# Side-chain changes in a minibinder against a DUF5615 protein

The target is a DUF5615 domain-containing protein from Cyanophyceae, and the sequence used here may be just one domain of it.

Target: MSSLFISLYLDEDVNVLIAEVLKARGFDAITARDAGQLHATDAEQFAYAVSQARTLITHNRIDFEELVQMYFDSSQMHYGVIFAVRRSPQEIAKRLLVILNQVTADKMQNQVRYI

Starting binder, 94 residues: MSAQEFLESLIKEEGLDVFKDLFEEAAEKGIDVSEDDLEALEEFLELMKKYPEADIRFKRIKVRAAKEFGITSEKQKKRLEYFLINTIQQLLNQ

Backbone model:
């Protein structure tokens, strides 16, 4: 069964309160801590998110843009990346919810979004 | 068929035109559900009761989509309402 709702992975420097807000709203969101990825490299975290069919949320635009380009160049698919400017957790959650309420999980495949 | 294509087909099957007047009135009243605003969602659903054909068809679409995607919790059903309203709006804008 194809999933309707985006499932999320938040890297280690994204505030865990954001995950709590999203889960309270019925979304599937996990953090690097939940996934046992606290000591993982950016490449390992990205591969983990892909293995779980999750959209990755990060503040680290430079490193993850490089990874996205590498996946594109090698014809590897991913389930999307959302680059968040550092803002209050409440503002980031609000911007995420706009995407989560109108973009299906399959429409995030190989996509990059900025909030 | 992608999840997006499935939702669009359900809406088109029920008839997109039935929603035009409802969505026009919602826009005139400034009801915007694109942000996760529960008050706006509740206002939209209350307005929909004034459009019986739209109301009935929206409920049918919701039931069929929930069945297809295995949506059973009340939180996820509310997510589905946001999704359907935004998808109908997108189709009306084409």
């Amino acid at each position: 069964m194809s999933s309707l709702f985006i499932s999320l992975y938040l890297d280690e420097d994204v505030n865990v309160l954001i995950a709590e807000v999203l889960k309270a709203r019925g979304f599937d969101a996990i953090t690097a801590r939940d996934a046992g990825q606290l000591h993982a490299t950016d490449a390992e975290q990205f591969a983990y998110a892909v293995s779980q069919a999750r959209t990755l949320i990060t503040h680290n635009r430079i490193d993850f843009e490089e990874l996205v380009q590498m996946y594109f160049d090698s014809s590897q698919m991913h389930y999307g990346v959302i680059f968040a400017v550092r803002r209050s957790p409440q503002e980031i959650a609000k911007r995420l919810l706009v995407i989560l309420n109108q973009v299906t999980a399959d429409k995030m495949q190989n996509q990059v979004r900025y909030i | 068929m992608s999840a997006q294509e499935f939702l669009e087909s359900l809406i088109k099957e029920e008839g997109l035109d039935v929603f035009k007047d409802l969505f026009e009135e919602a826009a005139e009243k400034g009801i915007d559900v694109s942000e996760d605003d529960l008050e706006a969602l509740e206002e939209f659903l209350e307005l929909m009761k004034k459009y019986p054909e739209a109301d009935i068809r929206f409920k049918r679409i919701k039931v069929r989509a929930a069945k297809e995607f295995g949506i059973t919790s009340e939180k996820q059903k509310k997510r589905l309402e946001y999704f359907l309203i935004n998808t109908i709006q997108q189709l009306l804008n084409q």

The site combines the target's N-terminal loop, including Leu4 and Phe5, with the stretch from Lys23 to Phe27 and the largely helical segment from Lys94 to Lys107. The binder meets it mainly through helices 1 and 5 and the loop carrying binder Asp36. Every structure and outcome here is a computed prediction, and none has been measured.

Each mutant is made from the incumbent, the best design so far, and compared with it. Residues belong to the binder unless marked as the target's.

## Leu7→Ala + Lys75→Leu

The calculation strongly disfavors this mutant. Leu7 in helix 1 rests against target Leu4, whereas alanine makes no lasting contact. In helix 5, Leu75 still touches target Gly26 but cannot replace lysine's hydrogen bond to the backbone of target Ala24. Either loss could matter.

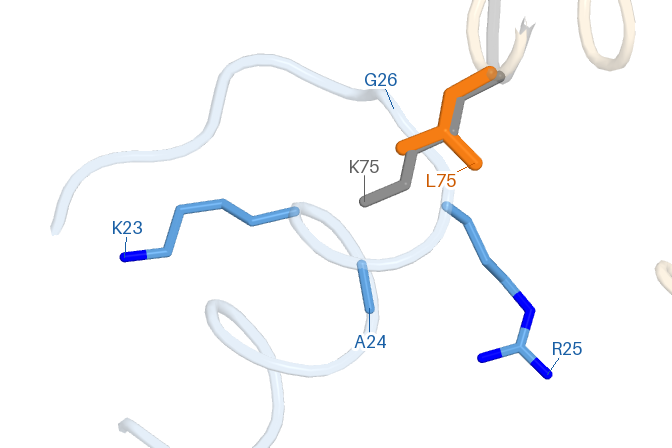
Lys75→Leu beside target Ala24 and Gly26, with the old side chain gray, the new one orange and target residues blue. Each close-up shows one of several predicted models, with close polar atoms joined by dashes; the description keeps to bonds found in a majority of the models.

## Leu7→Phe + Phe69→Glu

This pair is also heavily disfavored, and no reliable binding arrangement emerges. Leu7 and Phe69, the latter in helix 4, both lie against target Leu4 in the incumbent. Extra bulk and a negative charge plausibly suit that nonpolar side chain poorly.

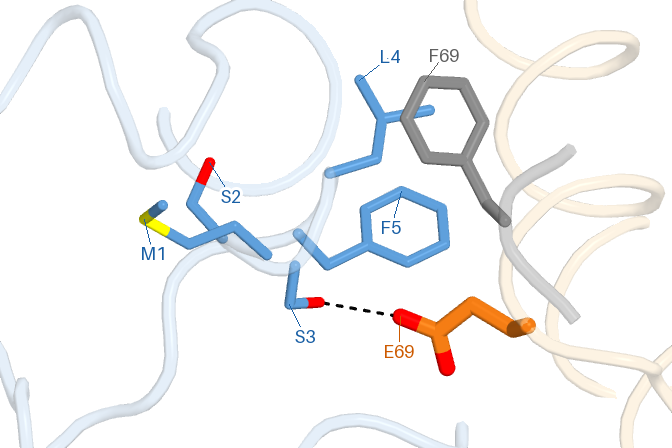
Phe69→Glu near target Ser3, Leu4 and Phe5.

## Phe69→Lys + Gln76→Met + Arg79→Lys

The calculation comes down hard against these changes and cannot place the binder confidently. In the incumbent, Phe69 covers target Leu4, Gln76 touches target Phe5, and Arg79 hydrogen-bonds to target Asn101 and the backbone of target Arg25. With all three altered, the cause remains open.

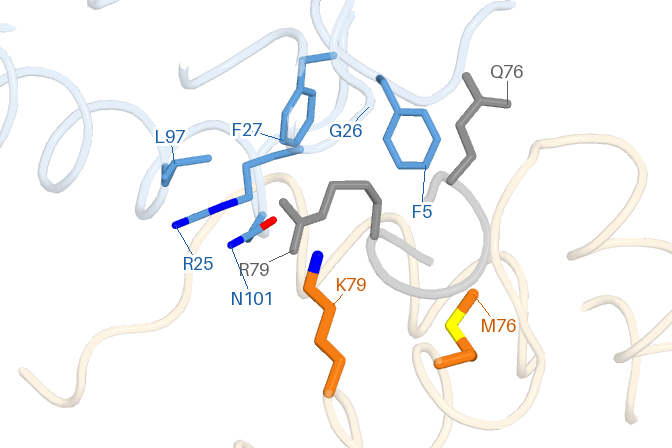
Arg79→Lys and Gln76→Met, overlaid on the earlier design's pose, near target Phe5, Arg25 and Asn101.

## Gln4→Tyr + Ala65→Val

This mutant is favored by the calculation. Tyr4 keeps glutamine's contact with target Lys107, adds target Thr104, and makes a backbone hydrogen bond to target Asp106. Val65 in helix 4 just grazes target Leu4. The broad aromatic ring may cover this edge of the site better, although its contribution is not isolated. Both changes pass into the new incumbent.

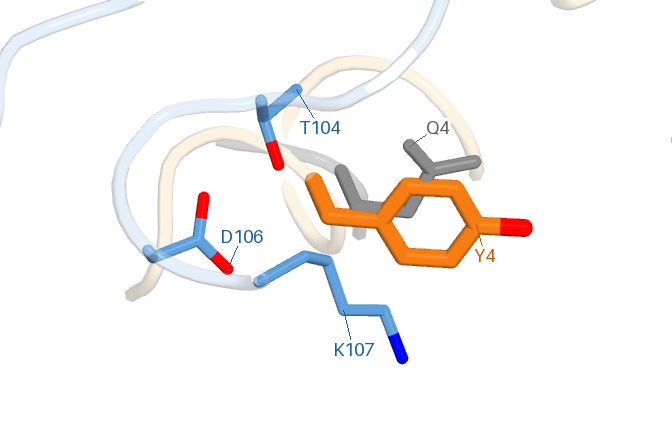
Gln4→Tyr beside target Thr104, Asp106 and Lys107.

## Ser2→His + Asp36→Ser

The result is plainly disfavored. His2 loses serine's hydrogen bond to target Asp106. Ser36 retains the contacts with target Leu97 and Asn101 but, being uncharged, forfeits the salt bridge to target Arg25. New hydrogen bonds elsewhere apparently do not compensate.

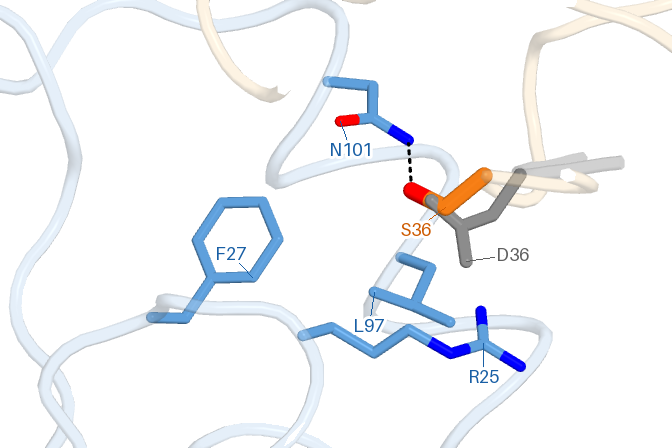
Asp36→Ser near target Arg25, Leu97 and Asn101.

## Ala3→Leu + Asp36→Glu

Here the calculation strongly disfavors the mutant. Leu3 still contacts target Leu4 and reaches target Ser2, but the binder's own Ser2 loses its hold on target Asp106. Glu36 preserves the salt bridge to target Arg25 while losing the hydrogen bond to target Asn101. The longer side chains may upset the local spacing.

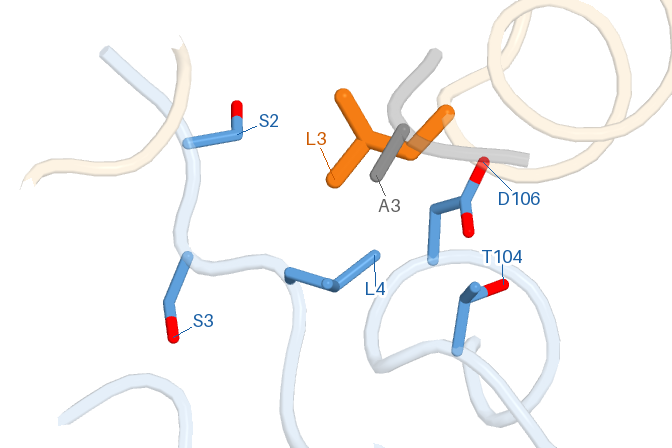
Ala3→Leu near target Ser2, Leu4 and Asp106.

## Leu7→Arg + Glu35→Asp

These changes are disfavored by a wide margin. Arg7 leaves target Leu4 and only brushes target Gln102 and Thr104. In the loop, Asp35 keeps the salt bridge to target Lys94 but no longer reaches target Val98. Both positions give up nonpolar contact, a likely cost.

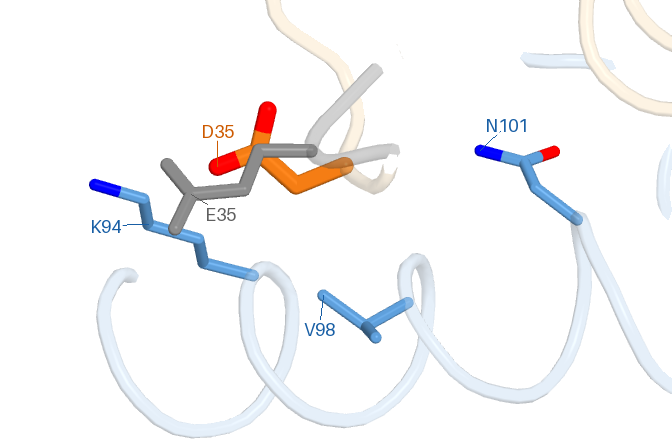
Glu35→Asp beside target Lys94 and Val98.

## Val63→Ser + Tyr82→Phe + Phe83→Leu

The calculation strongly favors this mutant. At position 83 in helix 5, leucine retains phenylalanine's contacts with target Phe5, Gln102, Val103 and Thr104, while trading target Asn101 for target Leu4. Phe82 lies against target Asn101 as tyrosine did, and position 63 has no consistent target contact before or after.

Lys75 also regains its hydrogen bond to the backbone of target Ala24, which had lapsed in the incumbent. A smaller residue at 83 may let the helix settle better, but the changes are not separated here. All three are carried forward.

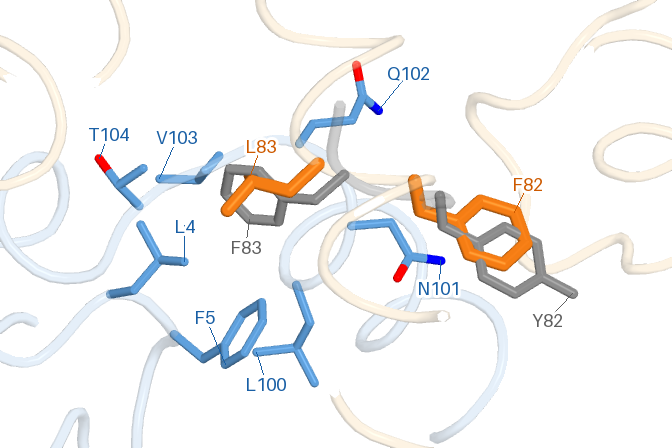
Phe83→Leu and Tyr82→Phe near target Leu4, Phe5 and Asn101 through Thr104.

## Ala3→Gly + Arg79→Phe

This combination is disfavored. Without alanine's methyl group, Gly3 scarcely reaches target Leu4, and glycine also tends to loosen helices. Phe79 still lies against target Phe5 and Phe27 but cannot make arginine's hydrogen bonds to target Arg25 and Asn101.

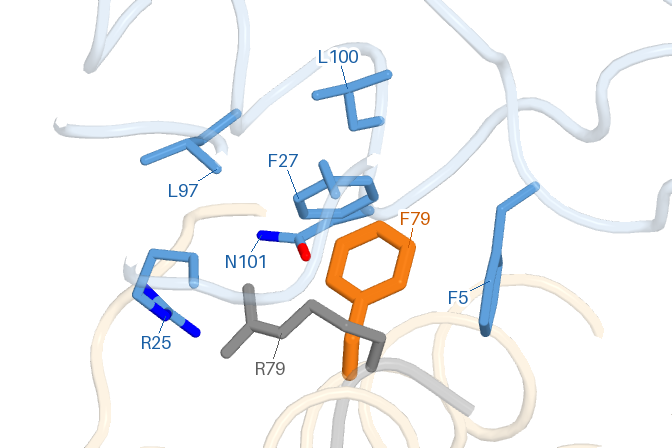
Arg79→Phe near target Phe5, Phe27 and Asn101.

## Asp36→Glu + Leu80→Arg + Phe82→Tyr

The calculation sharply disfavors the mutant and finds no dependable placement. Glu36 lengthens the link to target Arg25 and Asn101, and Tyr82 restores a hydroxyl beside the latter. Arg80 puts a charge where leucine skims target Leu4 and Phe5, which may be unwelcome on that nonpolar patch.

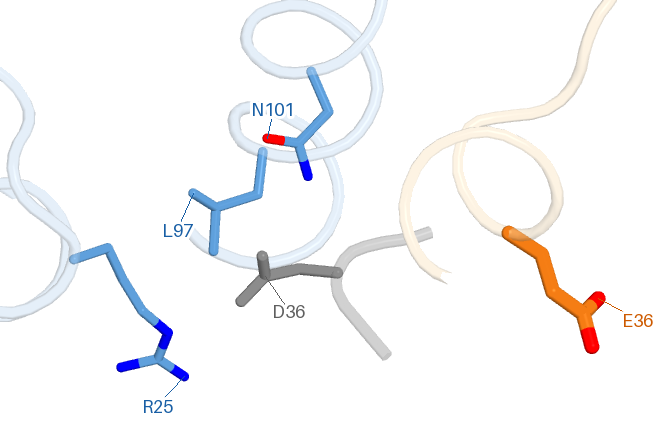
Asp36→Glu, overlaid on the earlier design's pose, near target Arg25, Leu97 and Asn101.

## Ser34→Glu + Lys75→Leu + Glu81→Lys

The calculation has no real preference, so the incumbent stays. Glu34 makes fuller contact with target Gln102, and position 81 remains off the interface. Leu75 loses the hydrogen bond to target Ala24 but leans on target Arg25 and Gly26. Its tolerance here suggests that Leu7→Ala was the costlier part of the first mutant.

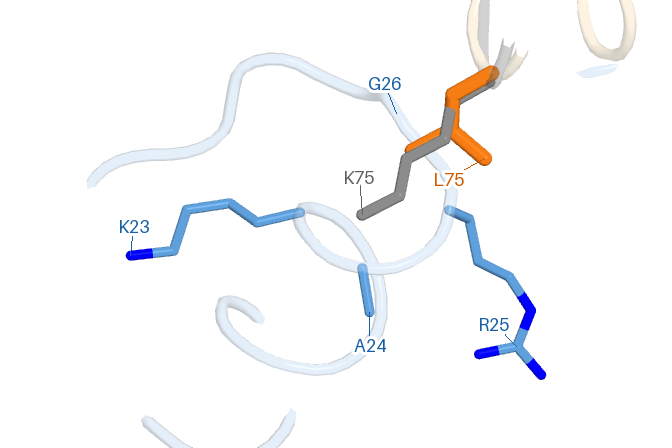
Lys75→Leu beside target Ala24, Arg25 and Gly26.

## Glu35→Asp + Arg79→Trp + Phe82→Lys

These three are disfavored together. Trp79 keeps a hydrogen bond to the backbone of target Arg25 and extends to target Leu97, but loses its hydrogen bond to target Asn101. Asp35 gains a backbone hydrogen bond to that asparagine, and Lys82 still touches it. Meanwhile, Asp36 loses both its salt bridge and its hydrogen bond, perhaps displaced by the large indole ring.

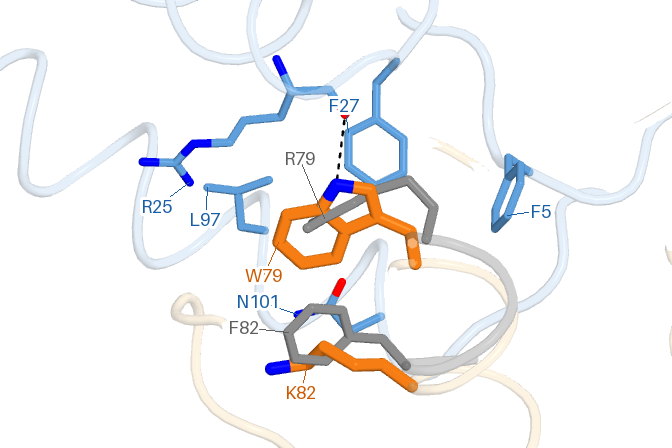
Arg79→Trp and Phe82→Lys near target Arg25, Leu97 and Asn101.

## Glu35→Tyr + Phe82→Tyr

This mutant is neither favored nor disfavored, and it is not kept. Tyr35 rests on target Lys94 and Val98, which glutamate only grazes in the incumbent, yet there is no net benefit. Tyr82 contacts target Asn101 just as phenylalanine does, suggesting the hydroxyl matters little.

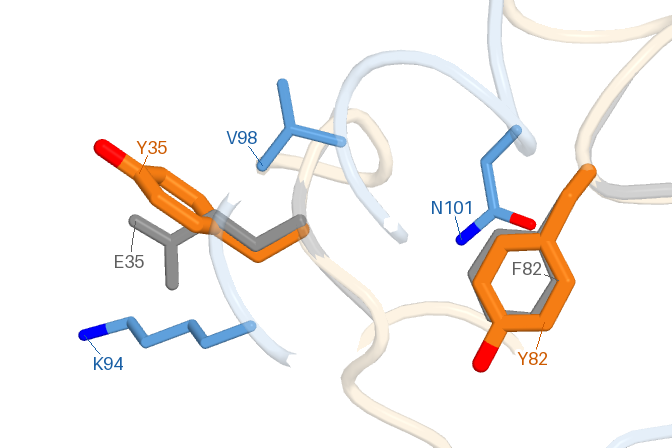
Glu35→Tyr and Phe82→Tyr beside target Lys94, Val98 and Asn101.

## Leu7→Lys + Asp36→Ser + Leu83→Phe

The mutant is strongly disfavored by the calculation. Lys7 abandons target Leu4 for target Thr104, and Ser36 loses target Arg25 and Leu97. Phe83 adds contacts with target Leu100 and Asn101, while Lys75 comes away from target Ala24. The ring's wider reach does not rescue the design.

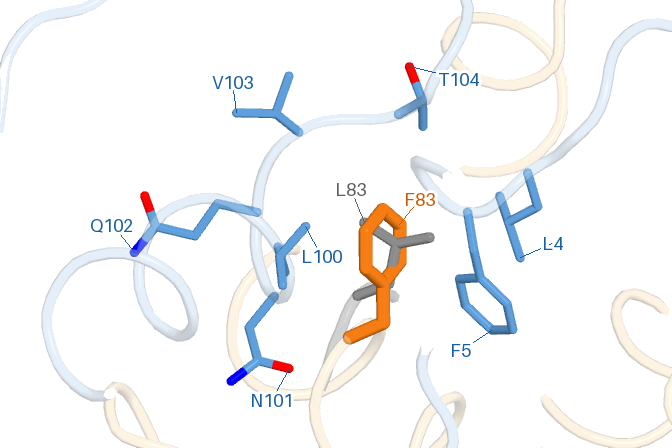
Leu83→Phe near target Phe5, Leu100 and Asn101.

## Ala3→Val + Phe69→Ile

Although both changes are nonpolar, the calculation heavily disfavors them. Val3 keeps target Leu4 and adds target Met1 and Ser2. Ile69 touches target Met1 in place of target Ser3 and Leu4, and Asp36 loses its hydrogen bond to target Asn101. Side-chain shape seems to matter around the target's N-terminus.

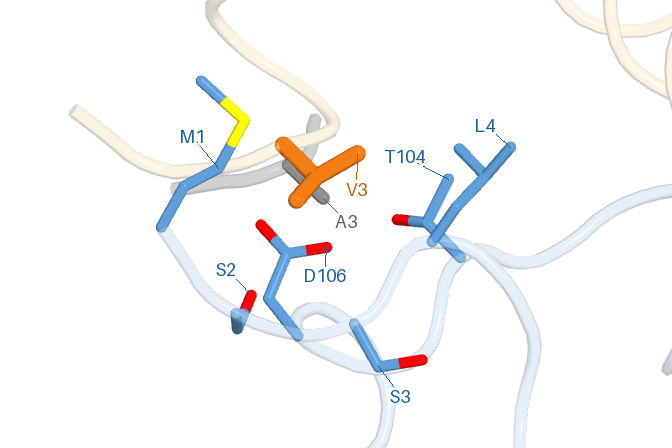
Ala3→Val near target Met1, Ser2 and Leu4.

## Arg79→Thr + Phe82→Tyr

The calculation rates this pair about level with the incumbent, which stays. Thr79 loses both of arginine's hydrogen bonds but still contacts target Phe5 and Phe27, and Tyr82 stays on target Asn101. New hydrogen bonds, from Gln76 to target Gly26 and Leu83 to target Asn101, use the target's backbone and may compensate. Arginine thus looks replaceable, so its lost bonds alone probably do not explain the Phe79 and Trp79 mutants.

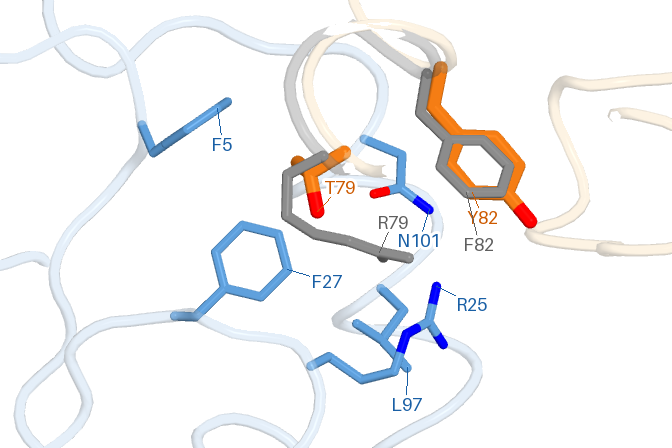
Arg79→Thr and Phe82→Tyr near target Phe5, Phe27 and Asn101.

## Ser2→Thr + Gln76→Leu

This pair is severely disfavored, with no trustworthy pose. In the incumbent, Ser2 hydrogen-bonds to target Asp106 and Gln76 lies against target Phe5. Threonine keeps a hydroxyl and leucine could suit an aromatic neighbor, so these contacts leave the outcome unexplained.

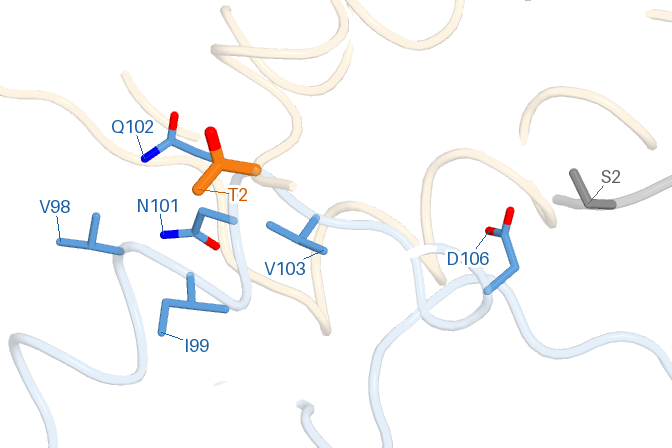
Ser2→Thr, overlaid on the earlier design's pose, with target Gln102, Val103 and Asp106.

## Leu80→Phe + Leu83→Phe

The calculation disfavors the two rings by a large margin. Phe80 presses more fully on target Leu4 and Phe5, while Phe83 exchanges target Leu4 for target Leu100 and Asn101. Gln76 loses target Phe5, and Lys75 again loses its hydrogen bond to target Ala24. The added bulk plausibly keeps helix 5 from seating well.

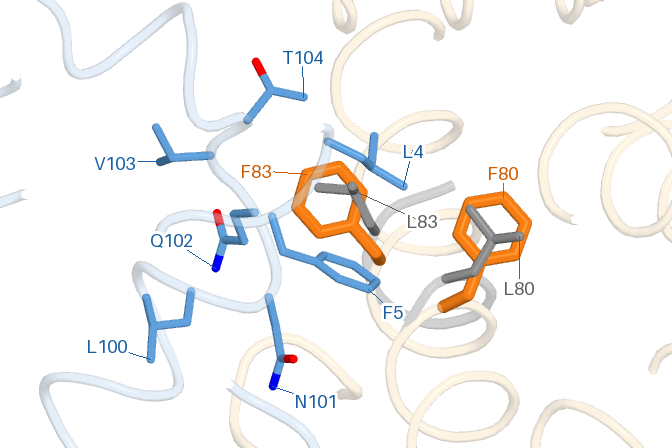
Leu83→Phe and Leu80→Phe near target Leu4, Phe5 and Asn101.

## Tyr4→Asn + Leu83→Asp

These changes are strongly disfavored, and the binder's position becomes uncertain. Asn4 removes the ring that lies against target Lys107. Asp83 puts a charge where leucine contacts target Leu4, Phe5 and Val103, and burying it there would probably be costly.

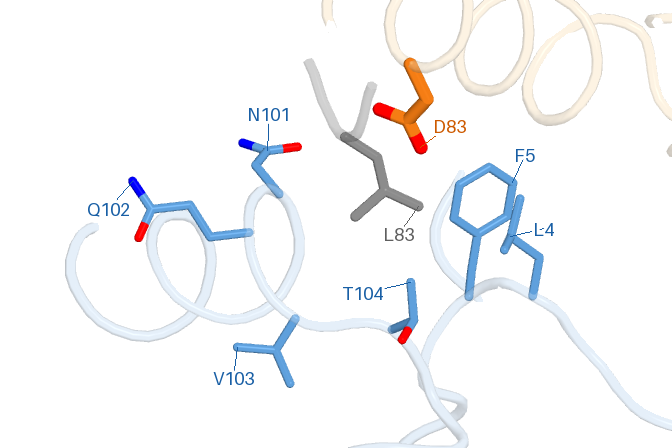
Leu83→Asp near target Leu4, Phe5 and Val103.

## The best design

The best design carries Gln4→Tyr + Val63→Ser + Ala65→Val + Tyr82→Phe + Phe83→Leu. The calculation strongly favors it over the start and predicts its interface with confidence.

Final binder: MSAYEFLESLIKEEGLDVFKDLFEEAAEKGIDVSEDDLEALEEFLELMKKYPEADIRFKRIKSRVAKEFGITSEKQKKRLEFLLINTIQQLLNQ

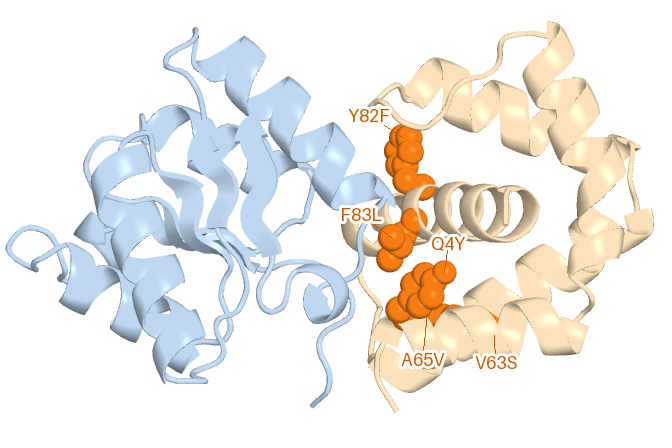
The final complex, with the target pale blue, the binder pale orange and side chains that differ from the start as orange spheres.

## What this target wants from a binder

The predictions favor closely fitted nonpolar side chains around target Leu4 and Phe5: alanine at binder position 3, leucine at 7, phenylalanine at 69 and leucine at 83. Every mutant that replaces one of these is disfavored, though always with other changes present.

Around that patch, they favor Asp36 linking target Arg25 and Asn101, Ser2 hydrogen-bonding to target Asp106, Tyr4 against target Lys107 and Gln76 beside target Phe5. There is more latitude at 82, where phenylalanine or tyrosine serves, and at 35 and 75. Position 79 appears to accept arginine or threonine.

The calculations argue against charges at 7, 69, 80 and 83, and against bulky rings at 79, 80 and 83. Additional contacts often accompany a disfavored mutant, so a design that preserves the existing fit is the better predicted choice.